The target is the arsenite efflux transporter metallochaperone ArsD from Acetobacterium.

Target sequence: MNKVEIYDPAMCCSSGVCGPGVDPELLRVAAMINVLEGEGKKILRHGLSEEPMAFVTSKIVNDLIVNEGVEVLPVTVVDGEVKKKKAYPSNTELAKWSGMTEEEIVKLTVKAQIATVIGK

Starting nanobody, numbered sequentially along the chain: QVQLVESGGGLVQPGGSLRLSCAASRSIDSIDIMGWYRQAPGKERESVASHLGRGFTVYADSVKGRFTISRDNAKNTVYLQMNSLKPEDTAVYYCTTARFVYGEYSWGQGTQVTVSS

Modelled complex:
């Protein structure tokens, strides 16, 4: 089972709902993570504001921040390998890195898109 | 390893102000992340304010506009200015620092803030 971790930049919330506005990218990511959790696939989120220790104690993430600055965030790490920098993964990428088959990726990305429209 | 000692807590009436201080045992010039966390009775510890180098700050939604994090490098001290205090701000407040180059992360022992009429 692939271990997928997203290291979020400093922000007031990861849900995409923060004060009067909505961040569509964070909403999309949250919806896809929820869909994958329904399939038994856990995607870990680490927020810089909430868990700074995770960014210091992870050699791969700490080295990225030292070499490239905090602007490298968000970063996605899959099985100890950096797969995405400076952007959140697409829904297809999240499913693929979680070990889903091509058929499952198609089904789950459609499911997540419906959930985003409905607000779930 | 940086030692951190918080001070400035106490009892204050709603609407009042307090300034928390966090004295560091060595220079804070190279600190990458400064933070203030709090833990209220029966609740999990939560981030209140974070300062990343180059002036970037994040505040919890519940304290935005009322609290300000700052630093005085000459005094090796990190501050949290707390204005318009509310009873729900009652908690033990902790100072934290991180330095990425050294893989270093430090916590203080905490200072009690009580907001009560």
């Amino acid at each position: 089972m692939n271990k997928v971790e997203i290291y979020d930049p400093a922000m007031c919330c990861s849900s995409g709902v923060c004060g009067p506005g909505v961040d569509p990218e964070l909403l999309r990511v949250a919806a896809m993570i929820n869909v994958l959790e329904g399939e038994g696939k856990k995607i870990l989120r680490h927020g810089l504001s909430e868990e700074p220790m995770a960014f210091v104690t992870s050699k791969i993430v700490n080295d990225l921040i030292v070499n490239e600055g905090v602007e490298v965030l968000p970063v996605t790490v899959v099985d100890g390998e950096v797969k995405k920098k400076k952007a959140y993964p697409s829904n297809t990428e999240l499913a693929k890195w979680s070990g889903m088959t091509e058929e499952e990726i198609v089904k789950l990305t459609v499911k997540a898109q419906i959930a985003t429209v409905i607000g779930k | 390893q940086v030692q951190l000692v918080e001070s400035g807590g106490g009892l204050v009436q709603p609407g009042g102000s307090l300034r928390l201080s966090c004295a560091a045992s060595r220079s804070i010039d190279s600190i990458d992340i400064m933070g203030w966390y709090r833990q209220a009775p029966g609740k999990e510890r939560e981030s209140v304010a974070s300062h990343l180098g180059r002036g970037f700050t994040v505040y919890a939604d519940s304290v935005k506009g009322r609290f300000t994090i700052s630093r005085d490098n000459a005094k090796n001290t990190v501050y949290l200015q707390m204005n318009s205090l509310k009873p729900e701000d009652t908690a033990v407040y902790y100072c934290t620092t991180a330095r990425f180059v050294y893989g270093e992360y430090s916590w203080g022992q905490g200072t009690q803030v009580t907001v009560s009429s």

All structures and binding outcomes described here are computed predictions, and none has been measured.

Trial 1 applies Ser50Gln, Gly103Ile and Tyr105Ile to the starting nanobody, the initial baseline. Tyr105 in CDR3 rests against target Pro52, Met53 and Val56, while Ser50 and Gly103 graze target Ser49 and Val56, respectively. The substitutions are predicted to destabilize the complex. No reliable pose emerges, so the lost aromatic ring is only one possible cause.

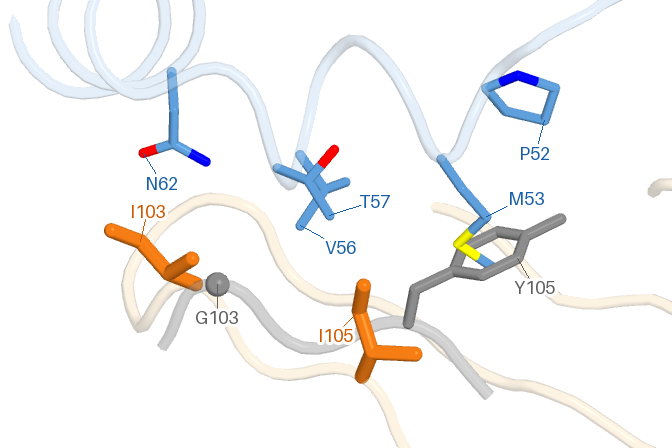
Tyr105Ile and Gly103Ile near target Pro52, Met53 and Val56, with old side chains gray, new ones orange and target residues blue. Each close-up shows one of several predicted models, with close polar atoms joined by dashes; some don't hold up in repeat predictions, and the text doesn't count them.

Trial 2 combines Ser50Arg, Phe100Leu and Gly103Asp. Phe100 in CDR3 contacts the target's helical residues Phe55, Val56 and Ile65, and its backbone hydrogen-bonds to target Asn62. The predicted effect is destabilizing. The variant cannot be placed with confidence; leucine may cover this hydrophobic patch less fully, or the new charges may interfere.

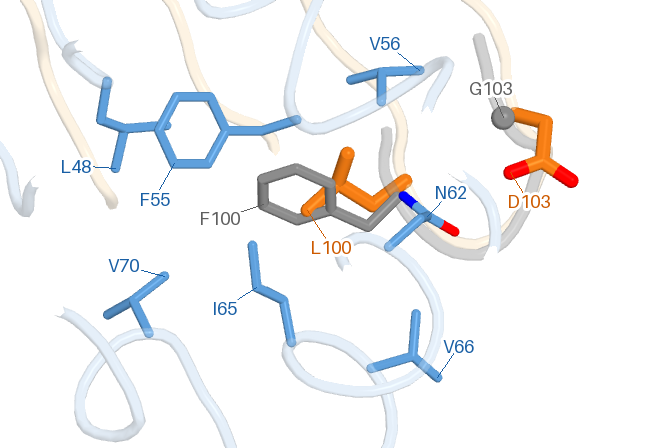
Phe100Leu and Gly103Asp, overlaid on the baseline pose beside target Phe55, Val56 and Ile65.

Trial 3 introduces Leu52Met, Val58Ser and Phe100Arg. In CDR2, Leu52 touches target Ala10 and Leu48, and Val58 touches target Met11 and Cys12. This set is predicted to destabilize the complex. The pose is uncertain, but making two nonpolar contact residues polar is a plausible cost.

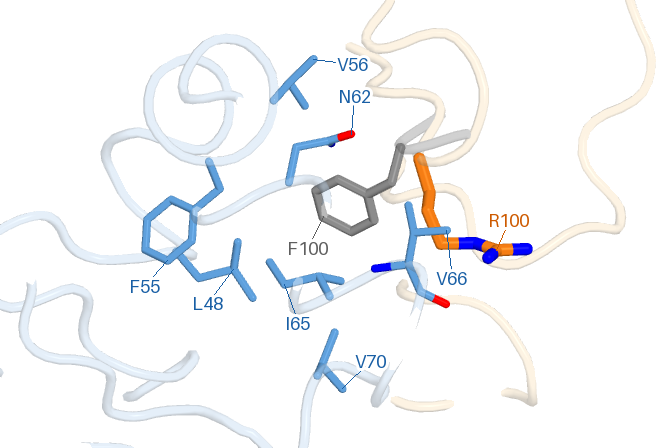
Phe100Arg, overlaid on the baseline pose near target Val56, Asn62 and Ile65.

Trial 4 makes Ser50Leu, Ala98Leu and Phe100Leu. Ala98 only brushes target Val56, against which Phe100 lies. Destabilization is predicted. With no dependable pose the cause is unclear, although added leucines evidently do not suffice when the ring is removed.

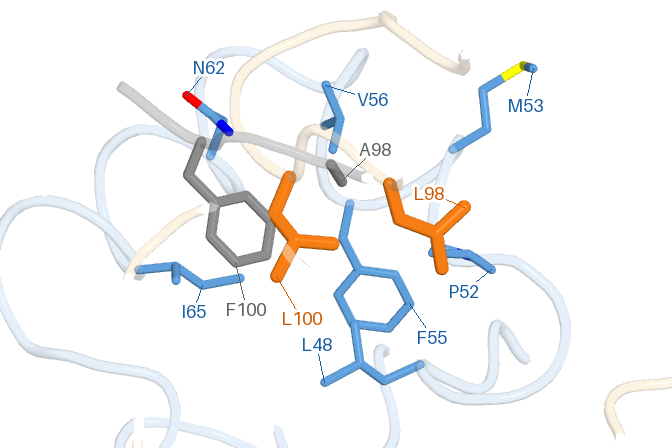
Phe100Leu and Ala98Leu, overlaid on the baseline pose near target Pro52, Phe55 and Val56.

Trial 5 tests Val58Leu, Phe100Arg and Tyr105Phe, altering contacts with the target's Met11 loop and its helical surface. Together they are predicted to destabilize the complex. No clear binding mode results, and the most drastic change, a charge facing target Val56 and Ile65, is the likeliest culprit.

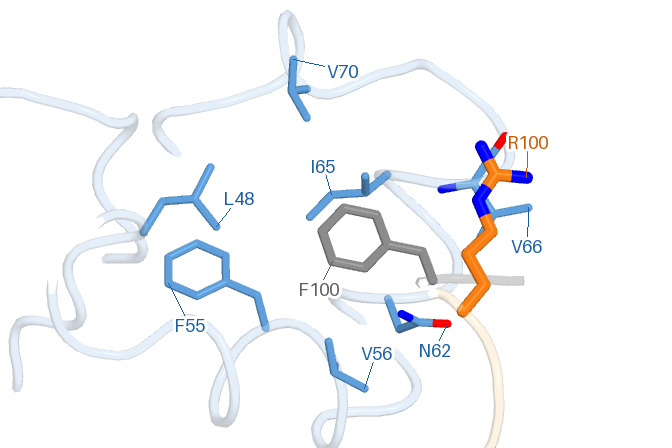
Phe100Arg, superimposed on the baseline pose with target Phe55, Val56 and Ile65.

Trial 6 brings Leu52Asp, Phe100Gly and Tyr105Asn, replacing side chains that meet target Leu48, Ile65 and Met53, among others. The computed complex is destabilized. Its geometry is unresolved, perhaps because so much nonpolar surface disappears at once.

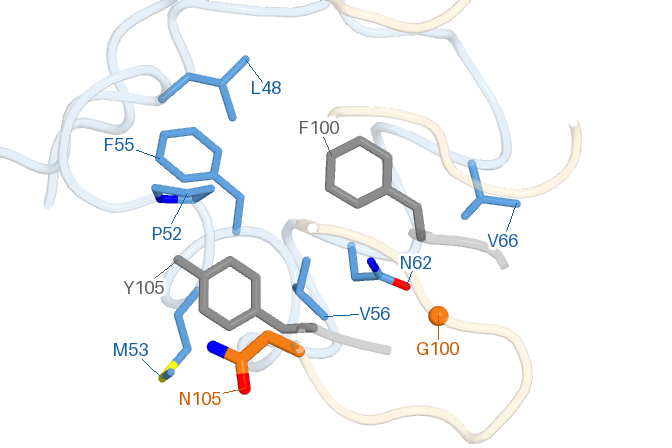
Phe100Gly and Tyr105Asn, overlaid on the baseline pose near target Pro52, Met53 and Val56.

Trial 7 combines Phe56Arg, Tyr59Val and Ala98Leu. Phe56 lies against target Ala10, while Tyr59 and Ala98 skim target Cys12 and Val56. The set is predicted to stabilize the complex greatly and becomes the baseline. In a shifted pose, Arg56 meets target Glu71, Leu98 fits against target Pro52 and Val56, and Val59 has no steady partner. Binder Phe100 trades target Phe55 for Val70, while framework Tyr37 loses target Pro52 and framework Ser47 loses its hydrogen bond to target Ser49. Better hydrophobic filling and charge complementarity probably outweigh these losses, though their shares cannot be separated.

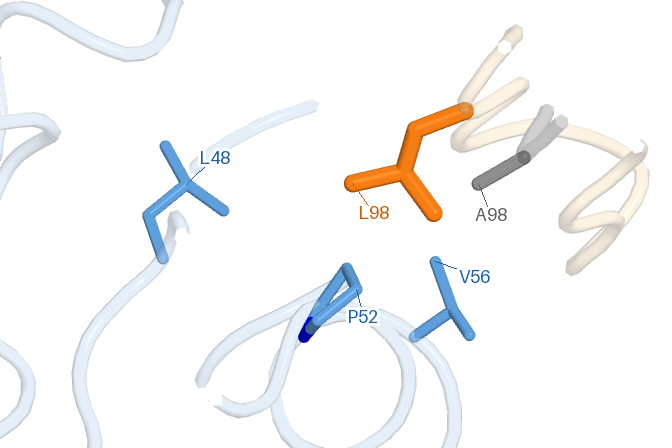
Ala98Leu with target Leu48, Pro52 and Val56.

Trial 8 pairs Arg99Ser with Tyr105Phe. Arg99 grazes target Val56, and Tyr105 covers target Pro52 and Met53. The pair is predicted to stabilize the complex and is carried forward. Both positions keep their contacts, although binder Val101 loses target Val66. The contacts do not explain the gain, but a ring without a hydroxyl may suit this nonpolar site better.

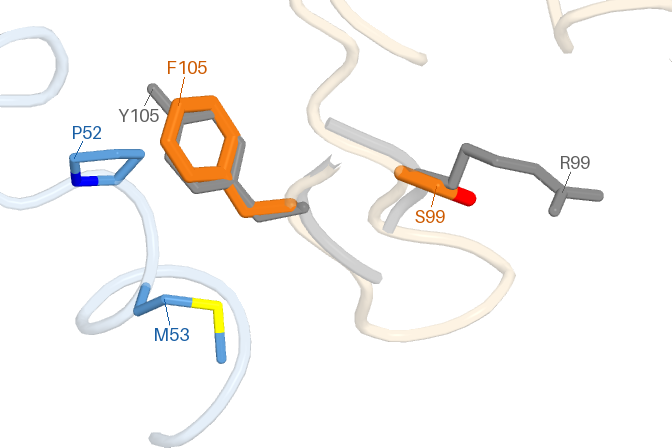
Tyr105Phe and Arg99Ser with target Pro52 and Met53.

Trial 9 introduces Arg56Glu, Val58Glu and Phe105Ser. In the baseline, Arg56 now forms a salt bridge with target Glu71, Val58 contacts target Ala10 and Met11, and Phe105 covers target Pro52 and Met53. Strong destabilization is predicted. The nanobody adopts a different pose, with Glu56 unpaired, Glu58 skimming target Ser49, Glu50 and Pro52, and Ser105 hydrogen-bonded to target Asn62. Charge reversal opposite Glu71 and lost hydrophobic packing probably both contribute.

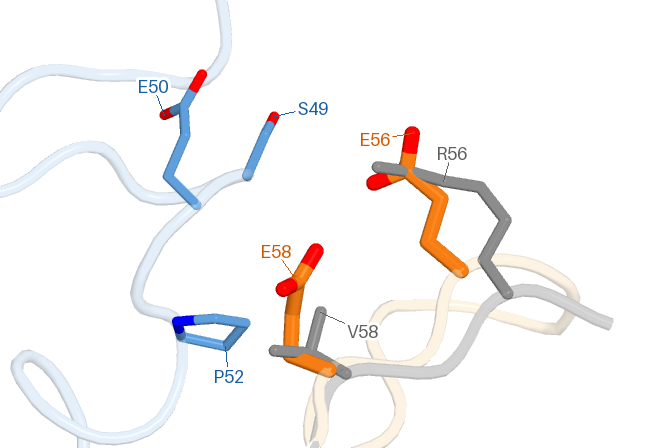
Val58Glu and Arg56Glu with target Ser49, Glu50 and Pro52, the baseline binder overlaid on the new pose.

Trial 10 makes Ser30Gly, Glu104Asp and Phe105Tyr. Of the old residues, only Phe105 has steady partners, target Pro52 and Met53. The changes are predicted to destabilize the complex. Tyr105 keeps those partners, Asp104 brushes target Met53, and Gly30 stays unengaged. The result fits a preference for phenylalanine without isolating it.

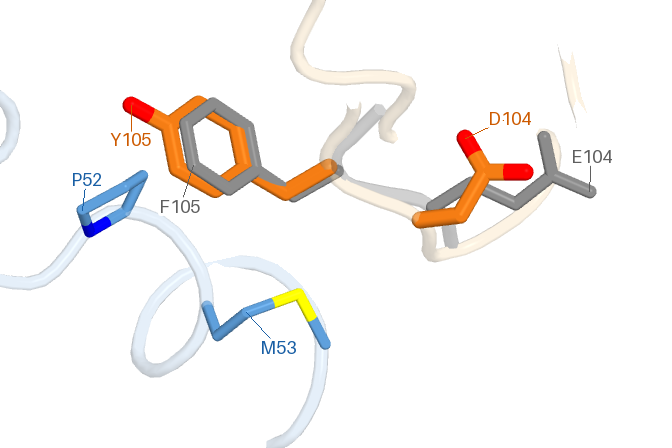
Phe105Tyr and Glu104Asp with target Pro52 and Met53.

Trial 11 tests Arg56His and Leu98Ala, at the residues that pair with target Glu71 and fit against target Pro52 and Val56. The modelled complex is greatly destabilized. His56 has no lasting contact, and Ala98 scarcely reaches its partners. Binder Phe100 leaves target Val70 for Phe55 and Asn62, and binder Ser47 regains its bond to target Ser49. This partial return to the starting contacts suggests that Arg56, Leu98 or both underlie the gain in trial 7.

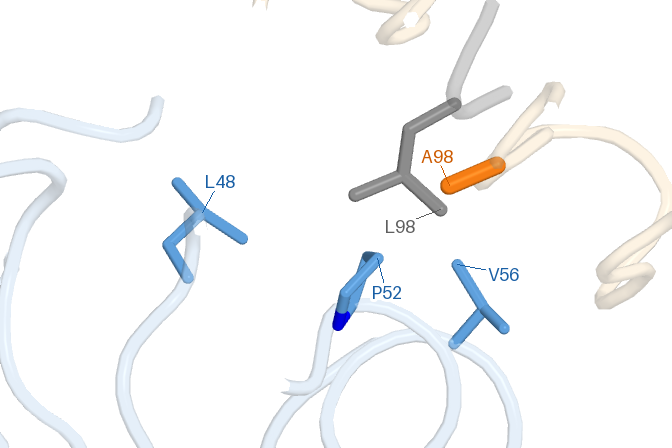
Leu98Ala with target Leu48, Pro52 and Val56.

Trial 12 combines Arg56Gly, Val58Gln and Phe100His. The old residues engage target Glu71, the target's Met11 loop, and its Val56, Ile65 and Val70 patch, respectively. The set is predicted to destabilize the complex severely. No trustworthy pose remains, plausibly because the salt bridge vanishes while two hydrophobic contacts turn polar.

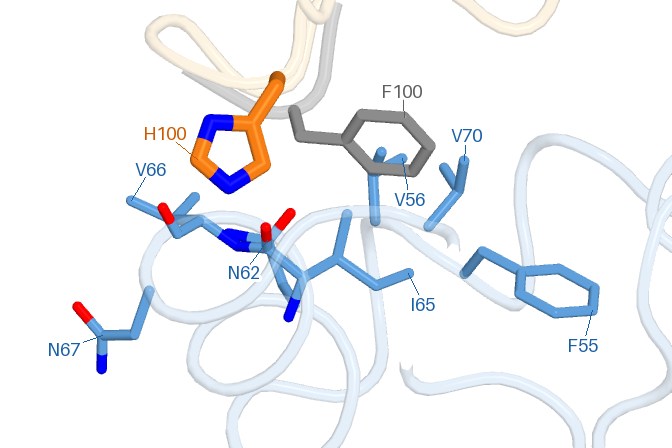
Phe100His, overlaid on the baseline pose near target Val56, Ile65 and Val70.

Trial 13 introduces Ile31Lys, Val59Tyr and Gly103Lys. Ile31 in CDR1 contacts target Val66, Val59 grazes target Cys12, and Gly103 grazes target Met53 and Val56. Predicted stability is essentially unchanged, and the baseline stays. Lys31 retains target Val66, Tyr59 brushes target Met11, and Lys103 lies along target Val56 and Asn62. The added contact may be worth little here, or be offset by the other substitutions.

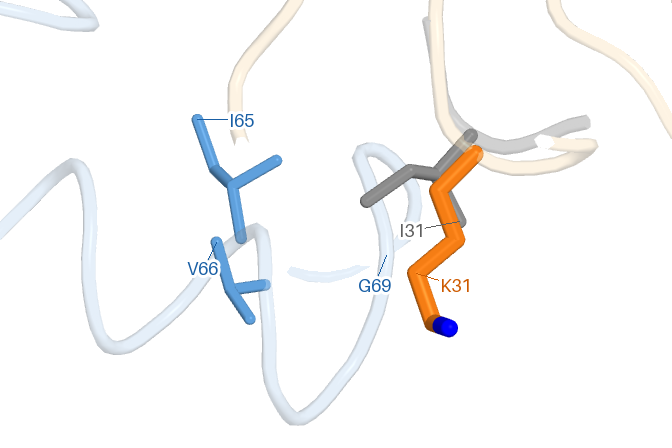
Ile31Lys with target Ile65, Val66 and Gly69.

Trial 14 makes Val59Met, Ser99Thr and Gly103Asp, at positions that only lightly touch target Cys12, Met53 or Val56. A large destabilization is predicted. No reliable pose is available to explain it, although a short, charged aspartate may be hard to accommodate beside target Val56.

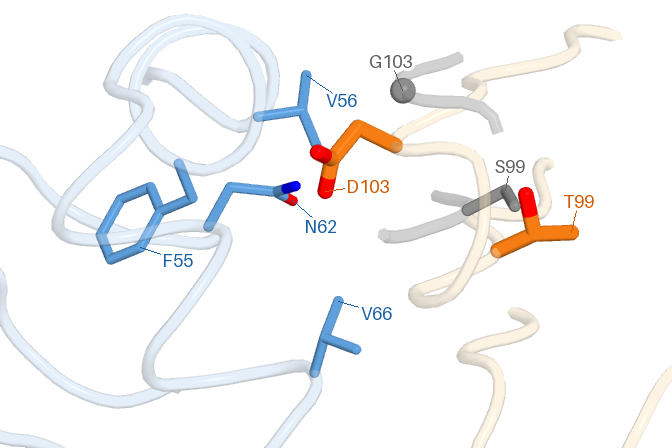
Gly103Asp and Ser99Thr, overlaid on the baseline pose near target Val56 and Asn62.

Trial 15 combines Arg54Tyr, Ser99Arg and Gly103Lys. Arg54, salt-bridged to target Glu71 at the start, now hardly reaches it, and Ser99 and Gly103 skim target Val56. The substitutions are predicted to stabilize the complex and join the baseline. Lys103 lies against target Val56 and hydrogen-bonds to target Asn62, Tyr54 has no steady partner, and Arg99 still only grazes target Val56. Binder Val101 recovers target Val66, a contact lost when Arg99 was replaced. Lysine's long aliphatic stem and polar tip seem to suit this site, but trial 13 cautions against crediting it alone.

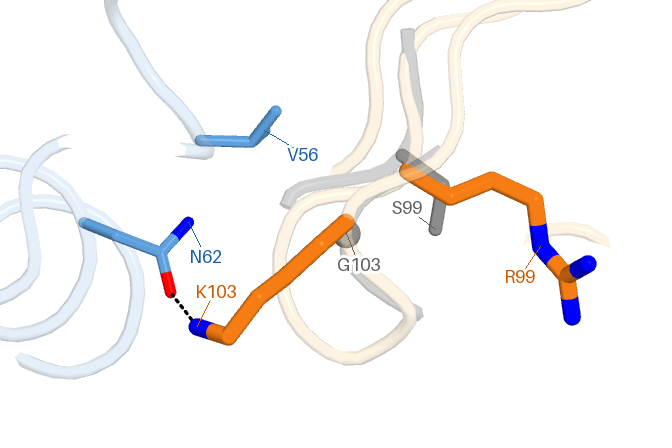
Gly103Lys and Ser99Arg with target Val56 and Asn62.

Trial 16 tests Leu52Val, Arg56Thr and Phe105Tyr. Leu52 lightly touches target Ala10 and Val70, Arg56 pairs with target Glu71, and Phe105 covers target Pro52 and Met53. The set is predicted to destabilize the complex greatly. The pose shifts, bringing Val52 against target Val70 and binder Val58 against target Ala10, while Tyr105 keeps its partners. Thr56 makes no steady contact, so the missing salt bridge is the likeliest cost.

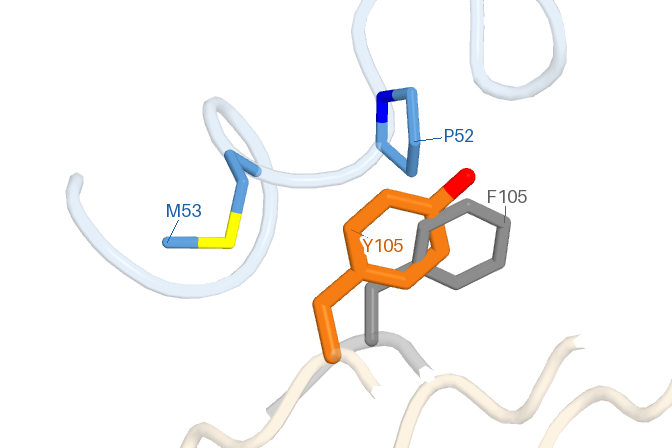
Phe105Tyr with target Pro52 and Met53.

The best design is that of trial 15, predicted to form a far more stable complex than the starting nanobody, with a confidently modelled interface. It carries Arg54Tyr, Phe56Arg, Tyr59Val, Ala98Leu, Gly103Lys and Tyr105Phe.

Final sequence: QVQLVESGGGLVQPGGSLRLSCAASRSIDSIDIMGWYRQAPGKERESVASHLGYGRTVVADSVKGRFTISRDNAKNTVYLQMNSLKPEDTAVYYCTTLRFVYKEFSWGQGTQVTVSS

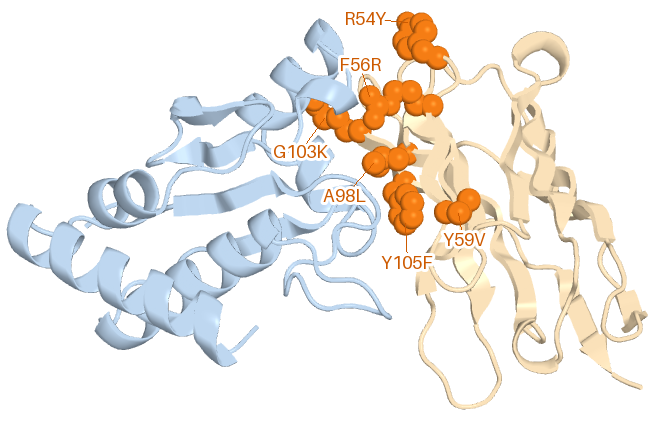
The final complex, with the target pale blue, the binder pale orange and side chains that differ from the start as orange spheres.

The predictions favor a binder whose CDR3 covers the target's nonpolar helical surface: leucine at 98 against Pro52 and Val56, phenylalanine at 100 against Val56, Ile65 and Val70, and phenylalanine at 105 against Pro52 and Met53. Around this core they favor arginine at binder position 56 for target Glu71 and, more tentatively, lysine at 103 for target Asn62. Binder Ile31 and Val101 add contact with target Val66, binder Ile33 and Val58 with target Leu48 and Met11, and framework Tyr37 hydrogen-bonds to the backbone of target Ser49.

The predictions disfavor replacing binder Phe100 or Arg56, shrinking Leu98, making position 58 polar, removing the ring at 105 or restoring its hydroxyl, enlarging Ser50, and placing aspartate at 103. Every trial changes several residues, so each of these preferences is inferred from combinations.